A glutamate on a loop of the target, a Cyanovirin-N domain-containing protein from Pezizomycotina, sits in the middle of the site discussed here, where it meets both chains of an antibody Fv. Every structure, and every statement that one design binds better than another, comes from prediction rather than measurement.

Target sequence: MSFNTNSSNIRVDDGHILRATLRNGNGDEVESELDLNSCLGNNNGRFEWGGRDFSGSAENITFTVEGDAQVPILRARLQGSNDSSDSDVNLAERIGNNNGSLSFA

Starting antibody: VH: QVQLQHSGGGLEQPGGSLRISCAASGFTFDSGFMSWVRQAPGKGLQWVSTIWLRGGKTHYADSVRGRFTVSRDTSKNMVYLQMNSLRVEDTALYYCVKYQGNRYFWGQGTLVTVSS VL: DIQMTQSPATLSVSPGETVTLSCRASQSISSWLAWYRHKAGQAPMILVSGANRRYSGAPARFSGSGYGTEFTLTITSLQSEDFAVYYCLQTEEYPRTFGQGTKVEVK

Backbone model:
């Protein structure tokens, strides 16, 4: 199940550190963080899951929680081989809550 | 705590060459970009060049393209601006600027004077 | 190249006043605009990025707005350190270009 379900205080710090308060399997609220550079890269101006270090070739990184469903959207201008592209990615696509820990799956 | 240390400024004659340097410390150098921004006496700020530290892609203002070369030495955390074919209008205080993680860090600048 | 035009060139005001500075781009830059304050003898200080995001550590009295070609910086309750030159910078494309600056001086 995506991490944004039943979570709070969802934010991205320093342009690449995802932080949130999650519930674990016991129902306890725990703080968790995940460095998005460990699982998100830049493929020629597009976010790429399974890549690395997206923030090293990005500028103007922004993060918003959008809509009633709390969709966690990361946006940046990503450097490509010829030009830069404005791109976004829904972090809930591949990040979940593993017993109170943010995890890439 | 990124710190930027300038070196290499000074006086040159028109047509001469000079290399200025900026050393970064405080975190990983291989991310984001470094830029040179200058201010001539009595003038506004002017962007000069940028180098993206991963991959080394470079960009230049029209007024310096073909004369200035920006480069980096990642192992020494250094960025250089090689200024060739200097002109009097290149006289300025040159700042280096580091961008990383939505943060901007400015050096205090180094003065380059071009006069006969 | 994108030309950035600032107005007014000079603004004479008293401490405590609210001022609005303008910056116009020769073509759309979406929200790719930053504002800087530059005091003589110091490095420039970024105040706003992304047209309207106040930079971390910039005083709360600074706010930016705009999209496309027209942008403003508002300084509420002007302080003594705010008498300086202000620059806008477009980061939509290379070459990056600054406006020519607005000097804010004490009346």
């Amino acid at each position: 199940m995506s991490f944004n379900t039943n979570s709070s205080n969802i934010r991205v710090d320093d342009g690449h550190i995802l932080r949130a308060t999650l519930r674990n399997g016991n129902g306890d609220e725990v703080e968790s963080e995940l460095d998005l550079n460990s699982c998100l890269g830049n493929n020629n101006g597009r976010f790429e899951w399974g890549g690395r270090d997206f923030s090293g070739s990005a500028e103007n990184i922004t993060f918003t929680v959008e809509g009633d469903a709390q969709v966690p959207i990361l946006r940046a201008r990503l450097q490509g081989s010829n030009d830069s592209s404005d791109s976004d990615v829904n972090l809930a696509e591949r990040i979940g809550n593993n017993n109170g820990s943010l995890s890439f799956a | 705590q990124v710190q930027l240390q300038h070196s290499g400024g000074g006086l040159e004659q028109p047509g001469g060459s000079l290399r200025i340097s900026c050393a970064a410390s405080g975190f990983t150098f291989d991310s984001g970009f470094m830029s040179w921004v200058r201010q001539a006496p009595g003038k506004g700020l002017q962007w000069v060049s940028t180098i993206w530290l991963r991959g080394g892609k470079t960009h230049y203002a029209d007024s310096v393209r073909g004369r200035f070369t920006v480069s980096r030495d990642t192992s020494k955390n250094m960025v250089y601006l090689q200024m060739n074919s200097l002109r009097v209008e290149d006289t300025a205080l040159y700042y280096c600027v580091k961008y990383q993680g939505n943060r901007y860090f400015w050096g205090q600048g180094t003065l380059v004077t071009v006069s006969s | 190249d994108i030309q950035m035009t600032q107005s007014p060139a000079t603004l004479s005001v008293s401490p405590g006043e609210t001022v609005t500075l303008s910056c116009r781009a020769s073509q759309s830059i979406s929200s790719w605009l930053a504002w800087y304050r530059h005091k003589a003898g110091q490095a420039p200080m970024i105040l706003v990025s992304g047209a309207n995001r106040r930079y971390s550590g910039a005083p709360a009295r600074f706010s930016g707005s705009g999209y496309g070609t027209e942008f403003t910086l508002t300084i509420t309750s002007l302080q003594s350190e705010d008498f300086a030159v202000y620059y806008c910078l477009q980061t939509e494309e290379y070459p990056r270009t600054f406006g020519q600056g607005t000097k804010v001086e004490v009346k």

Residues are numbered sequentially along each chain, not by an antibody scheme. The glutamate is the target's E59. At the start it forms a salt bridge with light-chain R96 and lies against heavy-chain Y99 and light-chain W32. The heavy chain also covers the target's short helix, S55 to S57, while the light chain reaches the strand residues T62 and R77. Each step makes one or two replacements in the parent sequence, the best design up to that point.

What does light-chain W32F do in CDR-L1? It brings a predicted gain. The tryptophan rests against the target's E59, N60 and R77; phenylalanine keeps N60 and R77 but gives up E59. The smaller ring may fit this polar patch more comfortably, though the contacts alone do not show why. Light-chain F32 joins the parent sequence.

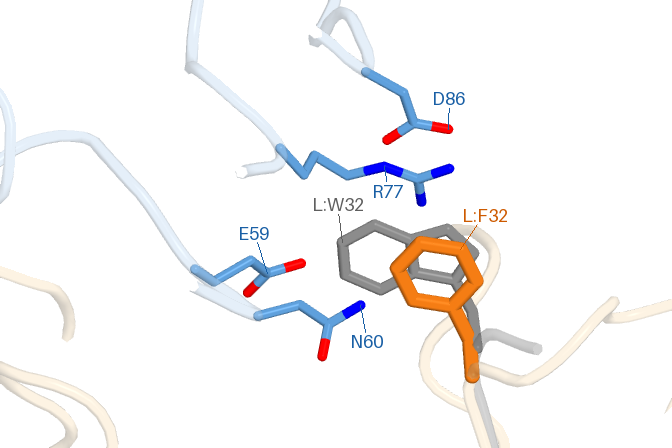
Light-chain W32F near the target's E59, N60, R77 and D86, with the old side chain gray, the new one orange and target residues blue. Throughout, dashed lines are the polar contacts of just the one model drawn; the text follows the consensus of the predictions, so the two can differ.

How does heavy-chain K57L fare in CDR-H2? The result is a predicted loss. Lysine hydrogen-bonds to the backbone of the target's N82, whereas leucine only grazes Q79 and S81. Heavy-chain F33 settles against E59, but the design still falls behind. A plausible reading is that a purely hydrocarbon side chain suits this polar edge poorly.

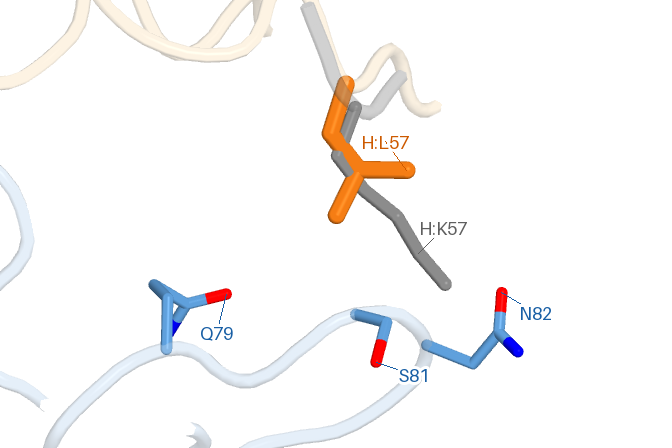
Heavy-chain K57L with the target's Q79, S81 and N82.

Does heavy-chain R103K, in CDR-H3, make a difference? Predicted binding is about level. Arginine and lysine each form a salt bridge with the target's loop residue D14, so either positive group seems to serve. The parent sequence keeps its arginine.

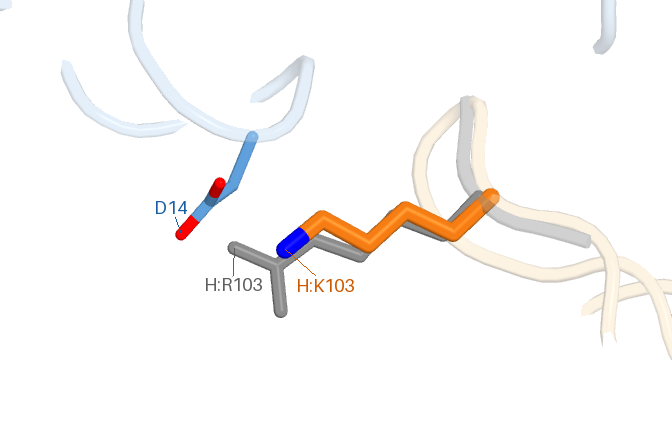
Heavy-chain R103K with the target's D14.

What comes of heavy-chain D30S/K57T? Together they give a predicted loss. Position 30, in CDR-H1, has no lasting contact with the target as either aspartate or serine. The short threonine at 57 drops the bond to the target's N82 backbone and makes nothing in its place. That is the visible change, but the cost cannot be assigned to either replacement alone.

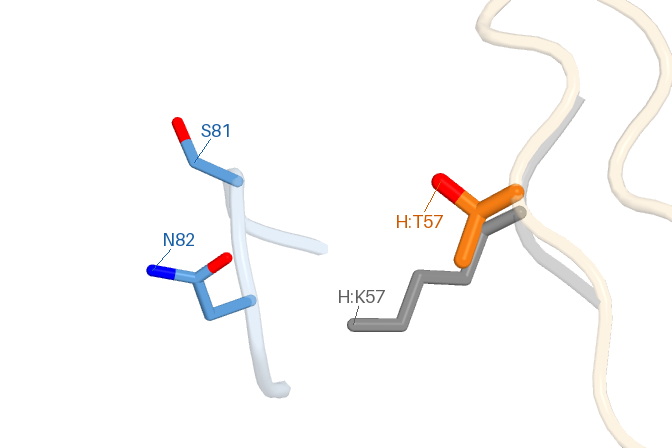
Heavy-chain K57T with the target's S81 and N82.

And heavy-chain S31Y/W52F? The predicted loss is large, and the variant cannot be placed reliably on the target. In the parent sequence, S31 of CDR-H1 brushes the target's S55 and G56, while W52 of CDR-H2 spreads across S57, A58, E59 and Q79. Phenylalanine may cover too little of that surface, tyrosine may crowd the helix, or both.

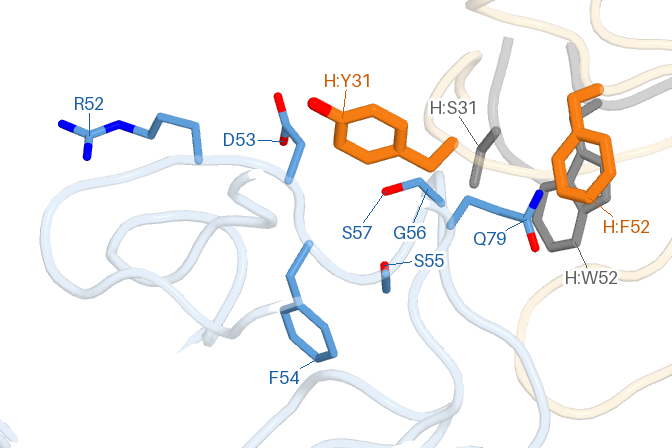
Heavy-chain S31Y/W52F laid onto the parent's pose, with the target's R52, D53, F54, S55, G56, S57 and Q79.

What happens with heavy-chain G32F in CDR-H1? It produces a predicted loss. Glycine makes a backbone-to-backbone hydrogen bond with the target's G56. Phenylalanine instead leans on D53 and G56, and the antibody shifts. Heavy-chain F33 takes over the backbone bond and touches the target's S57, and heavy-chain S31 meets D53, but heavy-chain W52 comes away from S57, A58 and E59. Glycine probably allows a close approach that a ring obstructs.

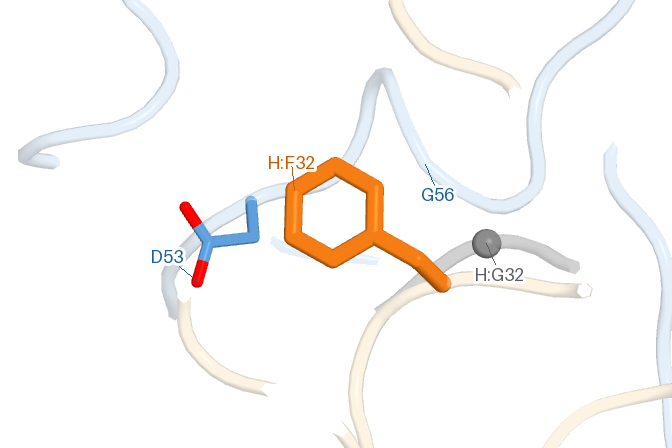
Heavy-chain G32F with the target's D53 and G56, the old binder laid onto the new pose.

Where does heavy-chain K57N/light-chain R53T leave the design? Predicted binding is essentially unchanged. Asparagine gives up the bond to the target's N82 and skims Q79, G80 and S81. In CDR-L2, threonine loses arginine's hydrogen bond to the target's N60 and its contact with T62, while heavy-chain F33 gains contact with E59. Neither lost bond therefore looks indispensable, although one replacement could be offsetting the other. The parent sequence stays as it is.

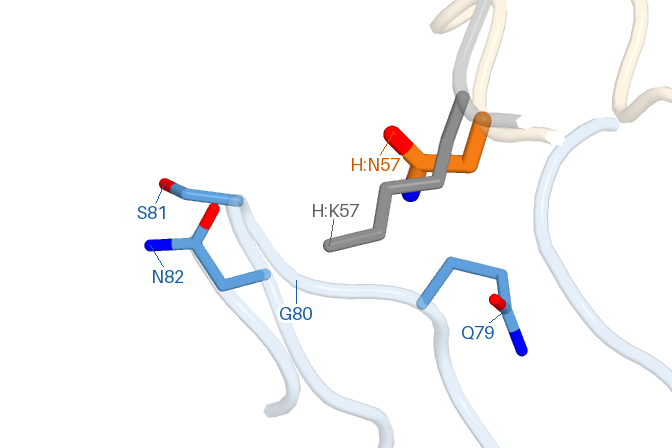
Heavy-chain K57N with the target's Q79, G80, S81 and N82.

What is the effect of heavy-chain D30E/F33N, both in CDR-H1? A predicted loss follows. Position 30 again stays clear of the target, and asparagine loses the light touch that F33 has on the target's E59. Heavy-chain W52 leaves A58, and heavy-chain Y99 moves its hydrogen bond from the backbone of N60 to that of A58. The ring at 33 may support its aromatic neighbours, but this pair does not isolate it.

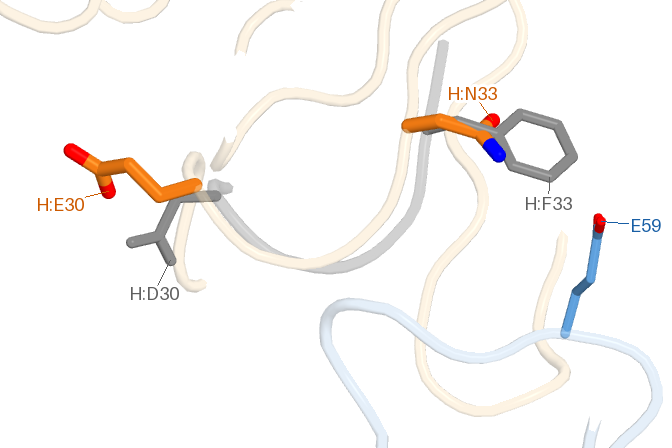
Heavy-chain D30E/F33N with the target's E59.

How does the target respond to heavy-chain W52Q/R54H in CDR-H2? This is a large predicted loss, with no dependable bound arrangement. Glutamine cannot offer the broad, flat face that tryptophan lays over the target's S57 to E59 and Q79. Histidine is shorter and usually less charged than the arginine, which lies along the target's D53 and bonds to its backbone. Both pairs that remove heavy-chain W52 fare very badly, which points to the tryptophan without proving its role.

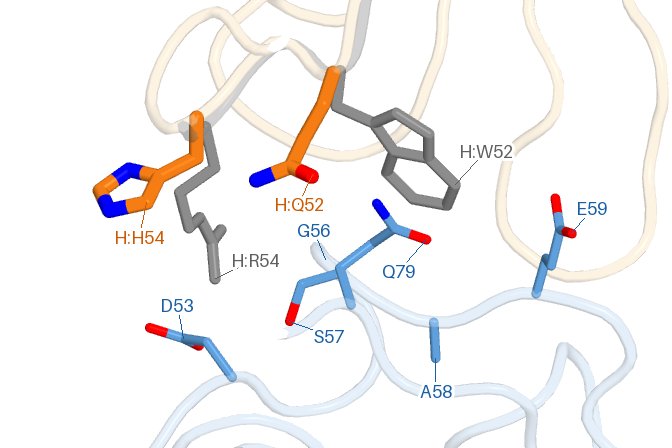
Heavy-chain W52Q/R54H laid onto the parent's pose, with the target's D53, G56, S57, A58, E59 and Q79.

What about light-chain R53Y on its own? It leads to a predicted loss. Arginine's contacts with the target's N60 and T62 vanish, and tyrosine finds no steady partner. New contacts appear elsewhere: heavy-chain F33 with E59, heavy-chain N102 with G15, and a hydrogen bond from light-chain T91 to N60. Since the threonine variant loses the same arginine contacts and holds level, the bulky ring may be the difficulty, though that variant carries a second replacement.

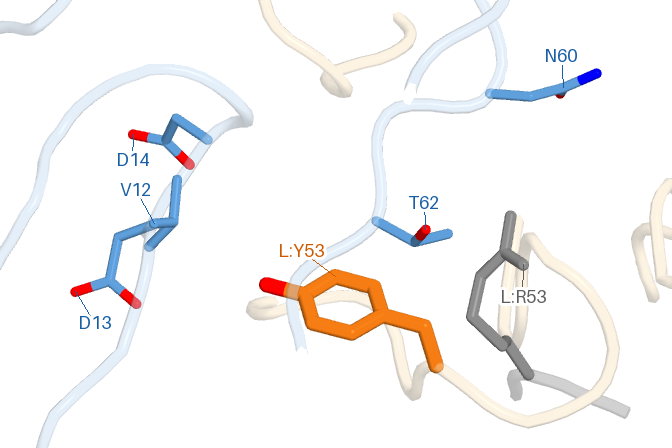
Light-chain R53Y with the target's V12, D13, D14, N60 and T62.

What does heavy-chain Y99F change in CDR-H3? It causes a large predicted loss, and the complex no longer has a trustworthy pose. Tyrosine lies against the target's E59 and hydrogen-bonds to the backbone of N60. Phenylalanine differs only in lacking the hydroxyl, so that group probably helps fasten the antibody to this loop.

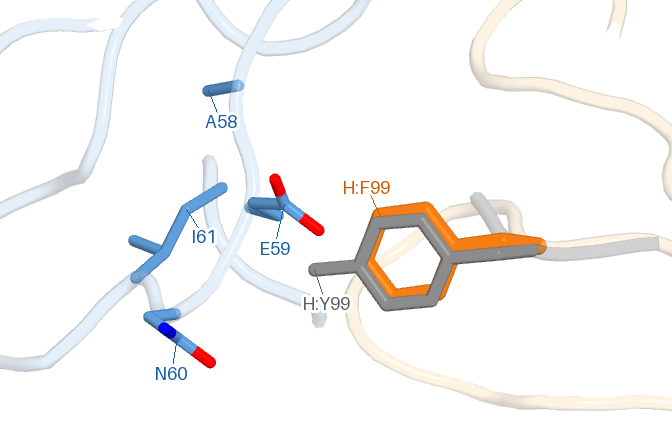
Heavy-chain Y99F with the target's A58, E59, N60 and I61.

How does heavy-chain G55N/G101A turn out? The pair yields a predicted gain. In CDR-H2, asparagine just reaches the target's G80, where glycine makes no contact. In CDR-H3, alanine lightly touches the target's D14, H16, S55 and I61, where glycine grazes D14 and G15. Heavy-chain F33 now rests on E59, and heavy-chain Y99 bonds to the backbone of A58 instead of N60. Heavy-chain W52 loses A58, and heavy-chain K57 loses N82.

Several of these shifts also occur in losing variants, so they hardly explain the result. Replacing glycines may stiffen the loops or fill small gaps, but neither replacement can take the credit alone. Both enter the parent sequence.

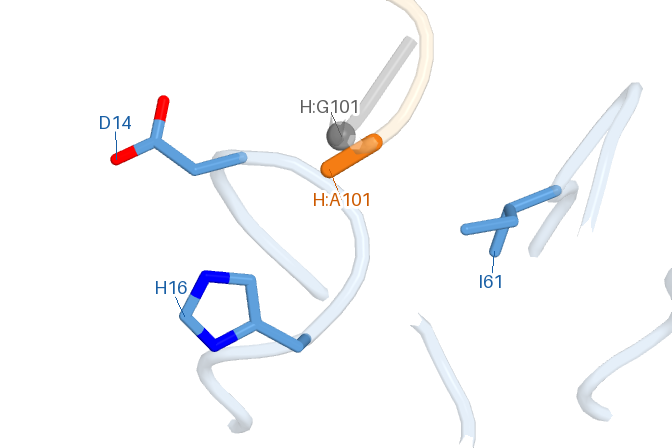
Heavy-chain G101A with the target's D14, H16 and I61.

What follows from heavy-chain Y99V? There is a predicted loss. Valine keeps neither the bond to the target's A58 backbone nor the contact with E59. Heavy-chain F33 also leaves E59, while heavy-chain R54 gains contact with G56. This again suggests that the hydroxyl matters. The contacts do not say why valine costs less than phenylalanine, and the two have different parent sequences.

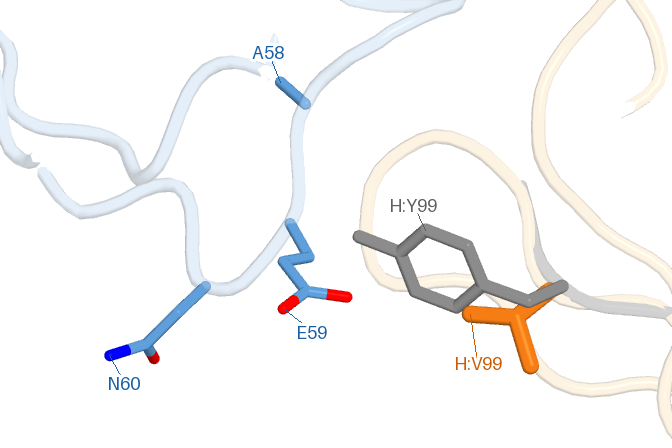
Heavy-chain Y99V with the target's A58, E59 and N60.

What does heavy-chain N102H do in CDR-H3? The outcome is a large predicted loss. Like asparagine, histidine lies against the target's I61 and bonds to its backbone, and it adds contacts with D14 and G15. Heavy-chain K57 also regains N82. However, heavy-chain F33 loses E59, heavy-chain Y99 loses its bond to A58, and light-chain R53 loses T62. The larger ring may wedge the surrounding loops out of place, so more contact at one residue need not help the whole.

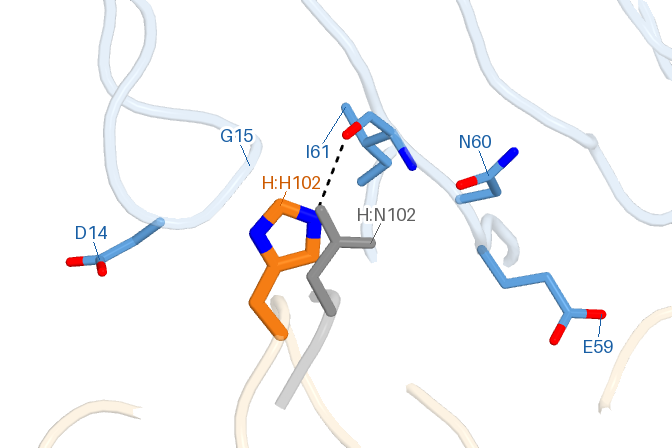
Heavy-chain N102H with the target's D14, G15, E59, N60 and I61.

How does light-chain F32W/E92Y compare? It comes out as a predicted loss. Tryptophan restores the contact with the target's E59. In CDR-L3, tyrosine keeps the backbone hydrogen bond to the target's R77 but cannot form glutamate's salt bridge, and light-chain T91 adds a backbone bond to R77. Undoing the earlier gain and removing a charge pair could both contribute.

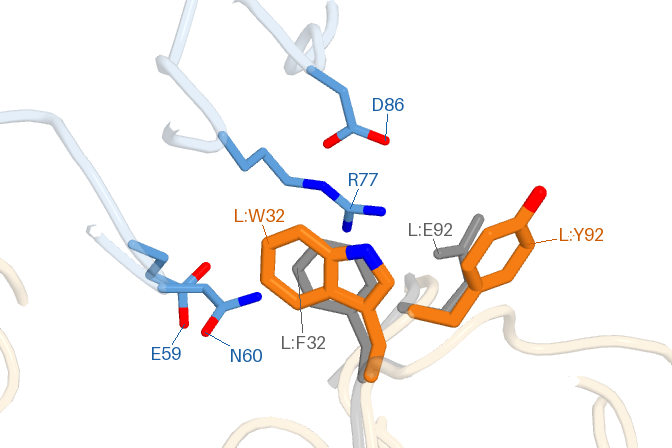
Light-chain F32W/E92Y with the target's E59, N60, R77 and D86.

The best design carries light-chain W32F and heavy-chain G55N/G101A. It shows a large predicted gain over the start, with moderate confidence in its modelled interface.

Final antibody: VH: QVQLQHSGGGLEQPGGSLRISCAASGFTFDSGFMSWVRQAPGKGLQWVSTIWLRNGKTHYADSVRGRFTVSRDTSKNMVYLQMNSLRVEDTALYYCVKYQANRYFWGQGTLVTVSS VL: DIQMTQSPATLSVSPGETVTLSCRASQSISSFLAWYRHKAGQAPMILVSGANRRYSGAPARFSGSGYGTEFTLTITSLQSEDFAVYYCLQTEEYPRTFGQGTKVEVK

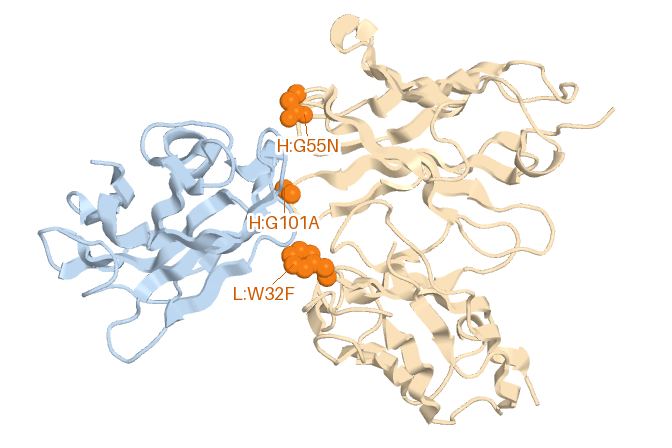
The final complex, with the target pale blue, the antibody pale orange and side chains that differ from the start as orange spheres.

For this target, the predictions favor a binder that holds the A58 to I61 loop through its backbone, using the hydroxyl of heavy-chain Y99 and the compact amide of heavy-chain N102. They also favor glycine at heavy-chain 32 against the helix and phenylalanine at light-chain 32. On the evidence of paired replacements, they lean toward broad aromatic cover from heavy-chain W52 and F33, and toward heavy-chain N55 with A101.

The best design retains heavy-chain R54 at the target's D53, light-chain E92 opposite R77 and light-chain R96 opposite E59, though none is tested alone. Heavy-chain 103 accepts arginine or lysine. The predictions argue against leucine at heavy-chain 57, losing the hydroxyl at heavy-chain 99, and introducing rings at heavy-chain 32, heavy-chain 102 or light-chain 53.